Target, a phage virion morphogenesis protein from Rhodobacterales (the sequence may be one domain of it): MSGISFSVALVDNEAQRNIRNLVAILANRQPFFATVGEHIVGETGRRFRAETDPDGQPWEPLKPSTVKKRAKRRRSAIKILRERGYLAGSINYAATNDEVRIGSPVEYAAIHQLGGTIDMPAREQTLYFKRNRKGDVGRRFVAKKKANHTVTAQRSSHQITIPARPFLGVTAADEAEIADIAECWLNPPAQPRIKF

Starting binder, an 83-residue minibinder: RLKLRVEVEFNDKNGWFQIRLSLADDDDDDDDDDFEIESDESKELVREVEKLLRRDKGLSPSMRSKIIRLLYLFLYILARRRR

Folding the sequences together gives this model.
């Protein structure tokens, strides 16, 4: 006497199905790396808005002498803010099955992050003055077309140091978030599949 | 110590300044695999995954090894996250 074979069609493959699902997830890692990239881009944006490095330390402020002249100060501040906004908006990621890259193609991104020293070469500079009837040269510069006396001055070579204002980095807090991302990616939000 | 590799680079071929995050499984100098699995449940999981991978004819041996290393890495990350 044989039993009803179709009544035993319920096959308990749940453990094997769960393992196969895990293997499929591990083989397709691009969504994990994409989510990590989104997180780092978001944190980088926060750093630009807060003007802080990845560790939360404030960037060096703009020096007052950089923005002192009244009309030029307004234009310089607008230009600096525009360049900073352009850099912040350029941060993006690219995720593959093996990695994520987060960064910027903007030419000044590296010096913003790392700082540096720029060598300024020696150069000549023509200064324009006005000579009075006694032959005395005034101390005020005048426009070239108003000048009746010129002096060629040599500006020596020198270095300019630009402080680092870091925006890219992976901190301990980022690593904790990456672990959270990994857990969610491996285990759907409804329930963990694997407990350790 | 995290098993994710973080590299900061300036790629002057395309002009990008970037960081690169990858899994630390392609370092081929004396990569002592120190992924010590602490629990019997985790060891059993690795055994079952290895069995399943061996039966899948669509996977190369190098891909099987990579998946097993990735499993170890994520078990390590999850263990650090939970108490």
């Amino acid at each position: 006497m044989s039993g009803i074979s179709f009544s035993v069609a319920l096959v308990d493959n749940e453990a094997q199905r769960n393992i196969r699902n895990l293997v499929a997830i591990l083989a397709n890692r691009q969504p994990f790396f994409a989510t990590v990239g989104e997180h780092i881009v978001g944190e980088t944006g926060r750093r630009f808005r807060a003007e802080t490095d990845p560790d939360g330390q404030p960037w060096e402020p703009l020096k007052p002498s950089t923005v002192k002249k009244r009309a030029k100060r307004r234009r310089s501040a607008i230009k600096i803010l525009r360049e900073r906004g352009y850099l912040a908006g350029s941060i993006n990621y690219a995720a593959t099955n093996d990695e994520v890259r987060i960064g910027s193609p903007v030419e000044y991104a590296a010096i913003h992050q790392l700082g540096g020293t720029i060598d300024m070469p020696a150069r000549e500079q023509t200064l324009y003055f006005k000579r009075n009837r006694k032959g005395d040269v005034g101390r005020r510069f005048v426009a070239k077309k108003k000048a009746n006396h010129t002096v060629t001055a040599q500006r020596s070579s020198h270095q300019i140091t630009i402080p680092a204002r870091p925006f890219l980095g992976v901190t301990a807090a980022d690593e904790a978030e990456i672990a959270d991302i990994a857990e969610c990616w491996l285990n759907p939000p409804a329930q963990p599949r694997i407990k350790f | 110590r995290l098993k994710l590799r973080v590299e900061v680079e300036f790629n002057d071929k395309n002009g990008w300044f970037q960081i690169r995050l990858s899994l630390a499984d392609d370092d081929d100098d004396d990569d002592d695999d120190d992924f010590e699995i602490e629990s019997d449940e985790s060891k059993e999981l690795v055994r079952e995954v290895e069995k399943l991978l061996r039966r899948d004819k669509g996977l190369s041996p190098s891909m099987r090894s990579k998946i097993i290393r990735l499993l170890y890495l994520f078990l390590y990350i999850l263990a650090r996250r939970r108490r």

All the structures and binding outcomes described here were computed by a model; none was measured in a laboratory.

## Variant 1: L52E

The starting binder served as the first reference, meaning the best design so far. L52E probably made no difference to binding, so the reference stayed as it was. Position 52 sits on the binder's first helix, where L52 packed against the target's I19 and R20. In the variant, E52 kept touching R20 and exchanged I19 for V23. Nearby, the binder's R82 gained a hydrogen bond to the backbone of the target's F196. Glutamate's negative charge may sit comfortably beside the positive R20, making up for the lost greasy surface.

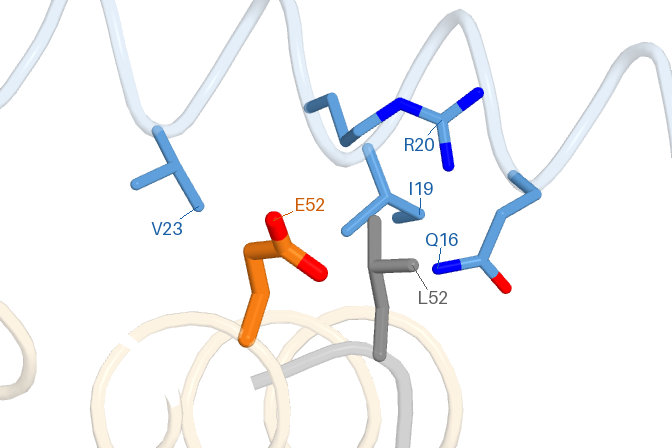
L52E in close-up, with the old side chain in gray, the new one in orange and the target's Q16, I19, R20 and V23 in blue. Dashes in these pictures mark polar contacts in a single prediction; a bond that most other predictions lack is treated as absent in the text.

## Variant 2: V6K and Q18F

Carrying V6K and Q18F, the binder was predicted to form an interaction with the target that matched that of the reference, which was kept. V6, on the first strand, had packed on the target's V170. K6 held that contact and added a salt bridge with the target's E175, as suits a positive side chain near a negative one. On the second strand, Q18 had rested on the target's R101, and F18 did the same. The new salt bridge brought no predicted gain overall, but with two mutations together, a benefit from one could have hidden a cost from the other.

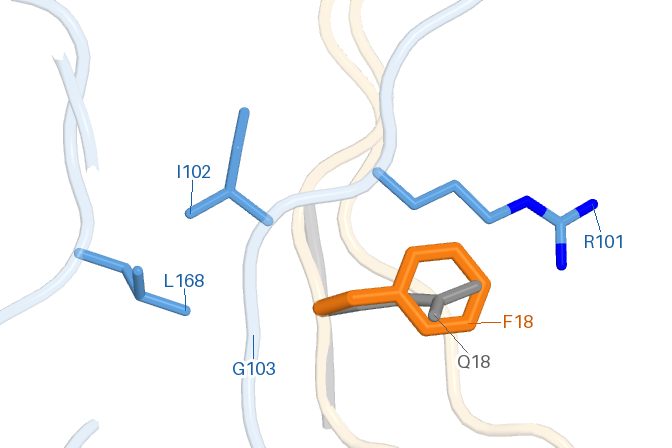
Q18F in close-up, with the target's R101, I102, G103 and L168.

## Variant 3: R69H and F74L

Adding R69H and F74L to the binder was expected to make binding weaker, and neither mutation was kept. Both positions lie on the second helix. R69 had no steady contact with the target, whereas F74 filled a greasy pocket formed by the target's L26, F32, A182, W185 and L186. The model could not place the variant reliably, so its new contacts cannot be read. Leucine is smaller than phenylalanine and lacks its aromatic ring, so it may have filled the pocket less well, though R69H was not tested separately.

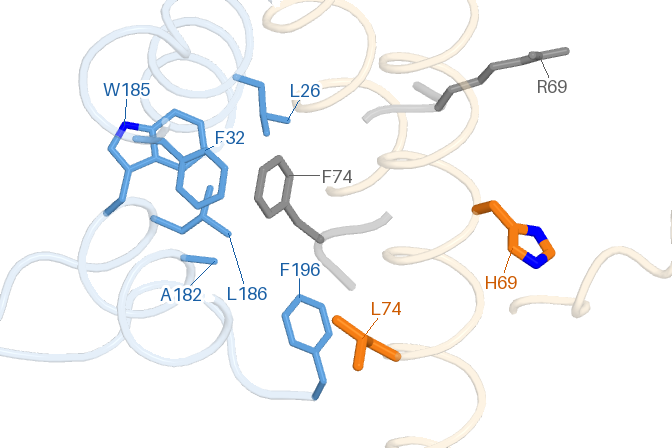
F74L and R69H in close-up, laid onto the earlier design's pose, with the target's L26, F32, A182, W185, L186 and F196.

## Variant 4: L78I and R81K

When L78I and R81K were introduced into the reference, predicted binding to the target improved by a large margin. Both mutations were carried forward in the new reference. They sit near the end of the second helix. L78 had touched the target's E183 and F196; I78 kept E183 and moved from F196 to A182. K81 preserved everything R81 had done: packing on A179 and D180, and salt bridges with D180 and E183. That is reasonable, since lysine and arginine are both positive.

Elsewhere, the binder's F74 gained contact with the target's R29, and its R80 formed a salt bridge with E175. In exchange, F10 lost A110 and K66 lost its salt bridge with D98. These modest exchanges do not fully explain so large a predicted gain, and the two mutations were never separated.

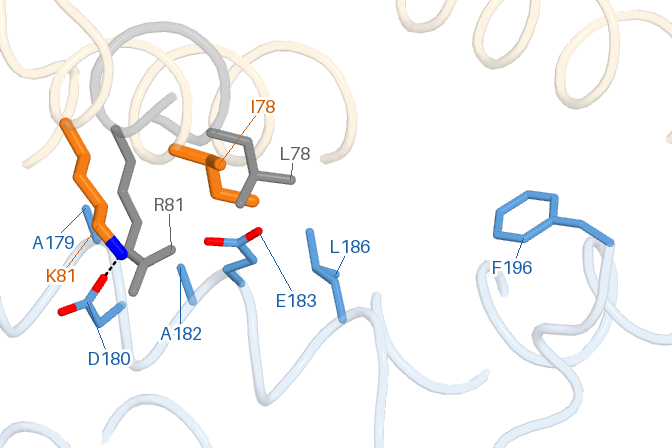
R81K and L78I in close-up, with the target's A179, D180, A182, E183, L186 and F196.

## Variant 5: F17M, I78W and R80W

F17M, I78W and R80W together probably impaired binding, and severely, so the reference was unchanged. F17, on the second strand, packed on the target's A109, A110, Q113, L114 and L168, while its backbone hydrogen-bonded with the backbone of S104. I78 touched A182 and E183, and R80 held its salt bridge with E175. No dependable pose emerged for the variant, so the fate of these contacts is unknown. Tryptophan carries no charge and could not have replaced R80's salt bridge, but the blame cannot be divided among three mutations.

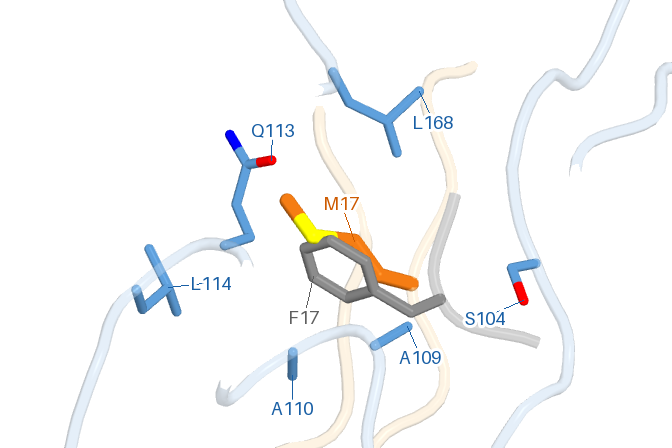
F17M in close-up, with the target's S104, A109, A110, Q113, L114 and L168.

## Variant 6: V6R, L52A and F74L

Carrying V6R, L52A and F74L, the binder was predicted to form a weaker interaction with the target than the reference did, and all three mutations were dropped. R6 stayed against the target's V170 and gained a salt bridge with E175, much as K6 had done. A52 made only glancing contact with I19 and V23, where L52 had packed on I19 and R20. L74 kept W185 and L186 but lost L26, R29, F32 and A182. The binder's K81 also lost its salt bridge with E183. The smaller side chains at 52 and 74 left less surface to bury, a likely but unproven reason for the decline.

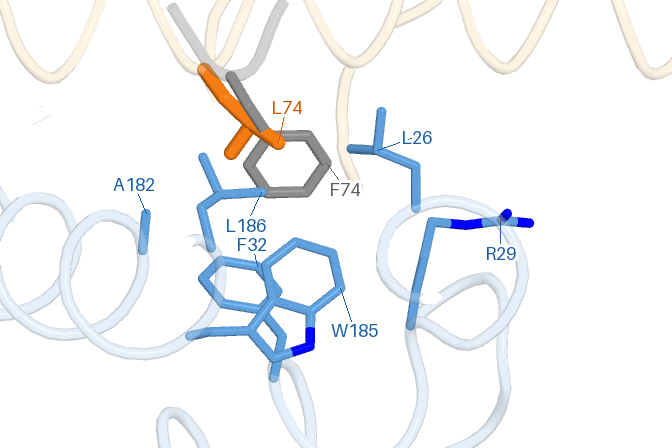
F74L in close-up, with the target's L26, R29, F32, A182, W185 and L186.

## Variant 7: F17H, F74W and R80F

Adding F17H, F74W and R80F to the binder was expected to make binding much weaker, and the reference held. The three replaced residues were F17, packed among the target's A109, A110, Q113, L114 and L168; F74, in the pocket around F32 and W185; and R80, paired with E175. Again the model offered no trustworthy placement. Histidine is more polar than phenylalanine and may suit the largely greasy surroundings of position 17 poorly, but this combination cannot show which mutation mattered most.

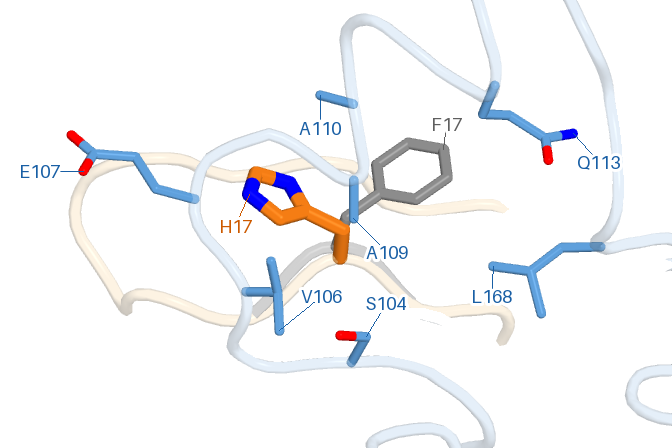
F17H in close-up, with the target's S104, V106, E107, A109, A110, Q113 and L168.

## Variant 8: V8I, I19L and L52E

When V8I, I19L and L52E were introduced into the reference, predicted binding to the target was plainly improved. All three were carried forward. On the first strand, V8 had made no steady contact, while I8 reached the target's L168. On the second strand, L19 kept the backbone hydrogen bond with I102 and the packing on L168, gave up side-chain packing on I102, and added G169 and V170. E52 still lay against I19 and R20.

Some contacts disappeared: the binder's V49 with I19, I67 with V23, and R80's salt bridge with E175. The added greasy contact around L168 and V170 may have outweighed them. L52E alone had looked neutral in the starting design, but the three were not separated here.

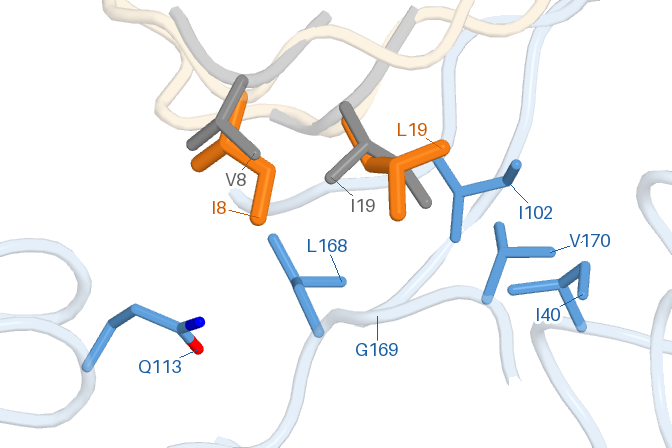
I19L and V8I in close-up, with the target's I40, I102, Q113, L168, G169 and V170.

## Variant 9: F74P

F74P probably impaired binding, and by a large margin, so the reference stayed in place. F74 had been packed against the target's L26, F32, A182, W185 and L186. The model gave no reliable pose with P74. As the only mutation, it can be held responsible for the predicted loss. Proline removes the aromatic ring and also tends to disrupt helices, so both the pocket contact and the second helix itself may have suffered.

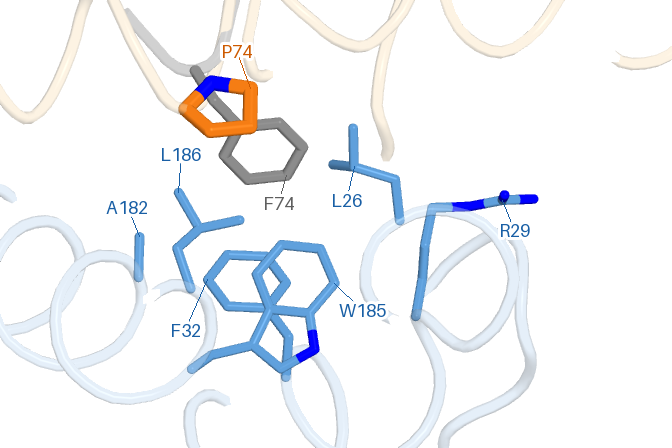
F74P in close-up, with the target's L26, R29, F32, A182, W185 and L186.

## Variant 10: L70N and F74W

Carrying L70N and F74W, the binder was predicted to form a far weaker interaction with the target than the reference did, and neither was kept. Yet the contacts looked generous. N70 stayed on the target's R29, and its side chain hydrogen-bonded to the backbone of L26. W74 kept all of F74's contacts and added I25 and R29. E52 gained a salt bridge with the target's R20.

Against this, the binder's L2 lost E175 and K81 lost D180. Those losses seem too small to account for the result. Tryptophan's extra bulk may have strained the pocket, but the contacts do not show it.

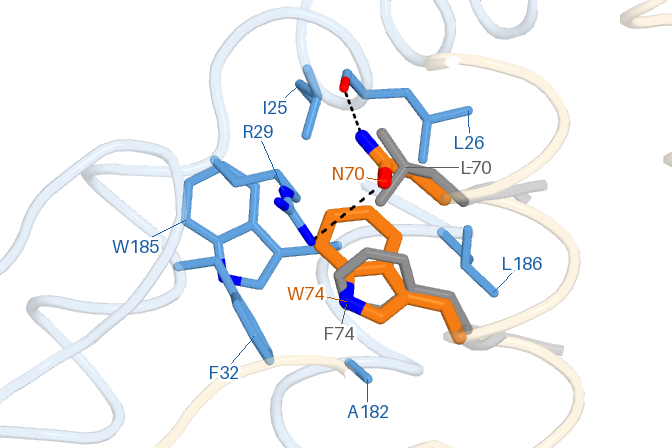
F74W and L70N in close-up, with the target's I25, L26, R29, F32, A182, W185 and L186.

## Variant 11: L4E, L19F and F74Y

Adding L4E, L19F and F74Y to the binder was expected to make binding much weaker, and the reference was retained. L4, on the first strand, had packed on the target's I178; E4 made no steady contact. F19 kept its backbone hydrogen bond with I102 and its packing on L168 and V170, gained packing on I40 and I102, and lost G169. Y74 touched only E183 and L186, leaving L26, F32, A182 and W185. The binder's V6 and I8 also lost V170 and L168. Tyrosine's polar hydroxyl may fit poorly in the greasy pocket, although the other two mutations could have contributed.

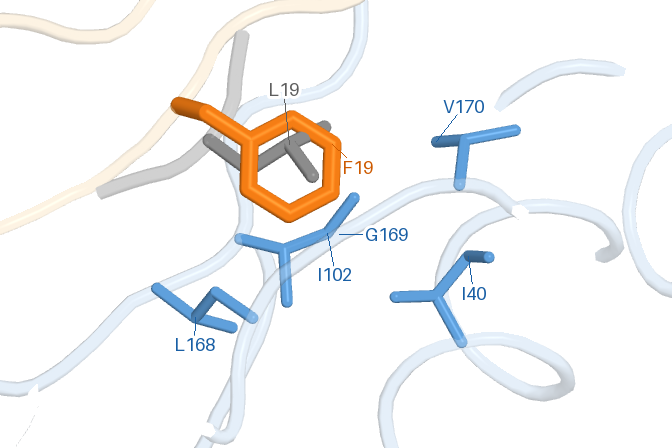
L19F in close-up, with the target's I40, I102, L168, G169 and V170.

## Variant 12: S42H

When S42H was introduced into the reference, predicted binding to the target was left essentially unchanged, and the mutation was not carried forward. S42, on the first helix, had only grazed the target's F196, and H42 made no steady contact. With so little interaction at stake, a neutral result is unsurprising.

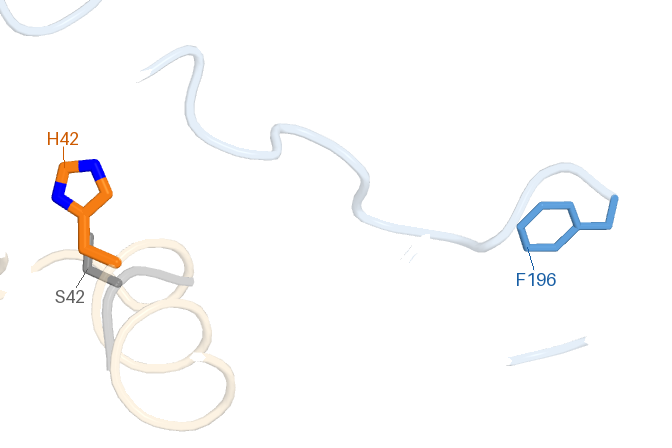
S42H in close-up, with the target's F196.

## Variant 13: G15K

G15K was predicted to give plainly better binding, and it joined the reference. Position 15 lies at the start of the second strand, where both G15 and K15 only brushed the target's S104 and P105. No other contact changed, so the modelled interface does not explain the gain. Because this was a single mutation, however, the predicted benefit belongs to G15K itself.

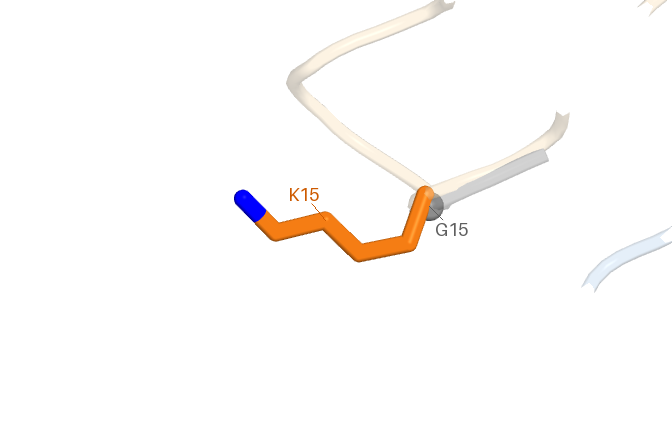
G15K in close-up, with no target residue close enough to be drawn.

## Variant 14: Q18F

Carrying Q18F, the binder was predicted to form a far weaker interaction with the target than the reference did, and the mutation was rejected. F18 still rested on the target's R101, as Q18 had. Around it, the binder's I8 lost L168 and W16 lost N92, while L21 gained V170. Phenylalanine lacks glutamine's polar amide, which may matter beside a charged arginine, but the contacts explain the size of the drop only in part. The same mutation had looked neutral alongside V6K in the starting design, so its effect seems to depend on the rest of the binder.

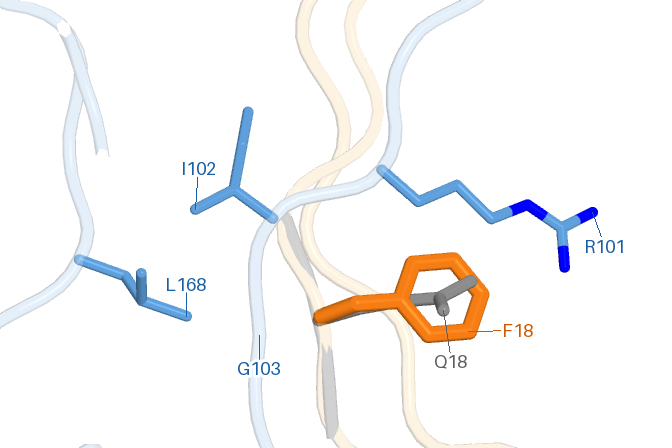
Q18F in close-up, with the target's R101, I102, G103 and L168.

## Variant 15: Q18F and I77F

Adding Q18F and I77F to the binder was expected to make binding much weaker, so neither was adopted. F18 again kept R101, and I8 again lost L168. On the second helix, F77 held I77's contact with the target's A179 and added I178. L21 gained I102 and V170, and E52 gained V23. These additions did not offset the predicted cost already seen with Q18F alone, and the effect of I77F by itself remains unknown.

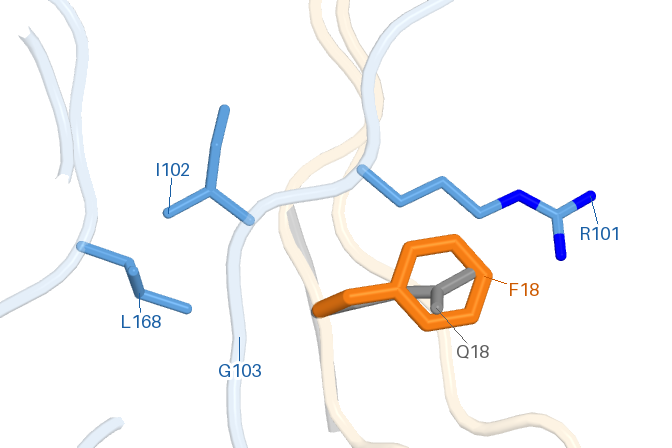
Q18F in close-up, with the target's R101, I102, G103 and L168.

## The best design

The reference left standing was the one created by G15K. It differs from the starting binder by V8I, G15K, I19L, L52E, L78I and R81K, and its predicted binding is far better.

Final binder: RLKLRVEIEFNDKNKWFQLRLSLADDDDDDDDDDFEIESDESKELVREVEKELRRDKGLSPSMRSKIIRLLYLFLYIIARKRR

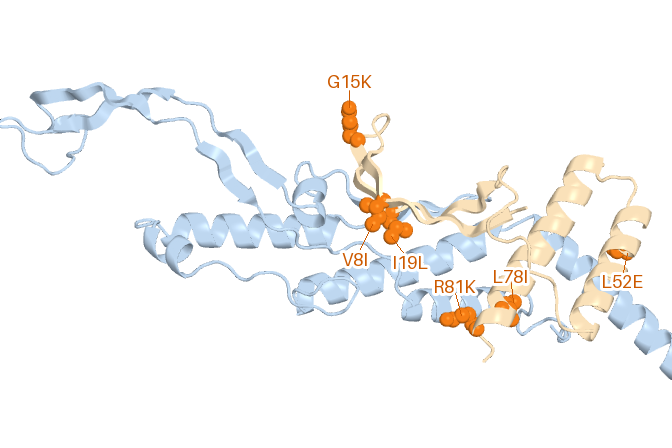
The whole final complex, with the target in pale blue, the binder in pale orange and the side chains that differ from the start shown as orange spheres.

## What this target wants from a binder

The predictions favor a binder whose second strand lines up with the target's strand from E99 to S104. Binder positions 17, 19, 21 and 23 make backbone hydrogen bonds there or at neighboring D98, while R20 forms a salt bridge with E99. Phenylalanine is favored at 17, among A109, A110, Q113, L114 and L168; methionine and histidine both appeared in much weaker variants, though never alone. Leucine at 19 came with a gain and phenylalanine with a loss, again in combinations. Glutamine is the safer choice at 18.

On the second helix, phenylalanine at 74 is the clearest requirement. It fills the pocket of L26, F32, A182, W185 and L186. Proline failed there in the predictions on its own, and every variant with leucine, tryptophan or tyrosine also ranked lower, though always with other mutations present. Isoleucine at 78 and lysine at 81 arrived together with a large predicted gain, so they are best kept as a pair. A positive charge near D180 and E183 makes chemical sense.

Around these positions there is more freedom. Glutamate is tolerated at 52 beside the target's R20, isoleucine at 8 can reach L168, and lysine at 15 is favored for reasons the contacts do not reveal. The main things to avoid are proline in the second helix at 74, poorly matched side chains in the two greasy sites, and the assumption that more contacts mean stronger predicted binding.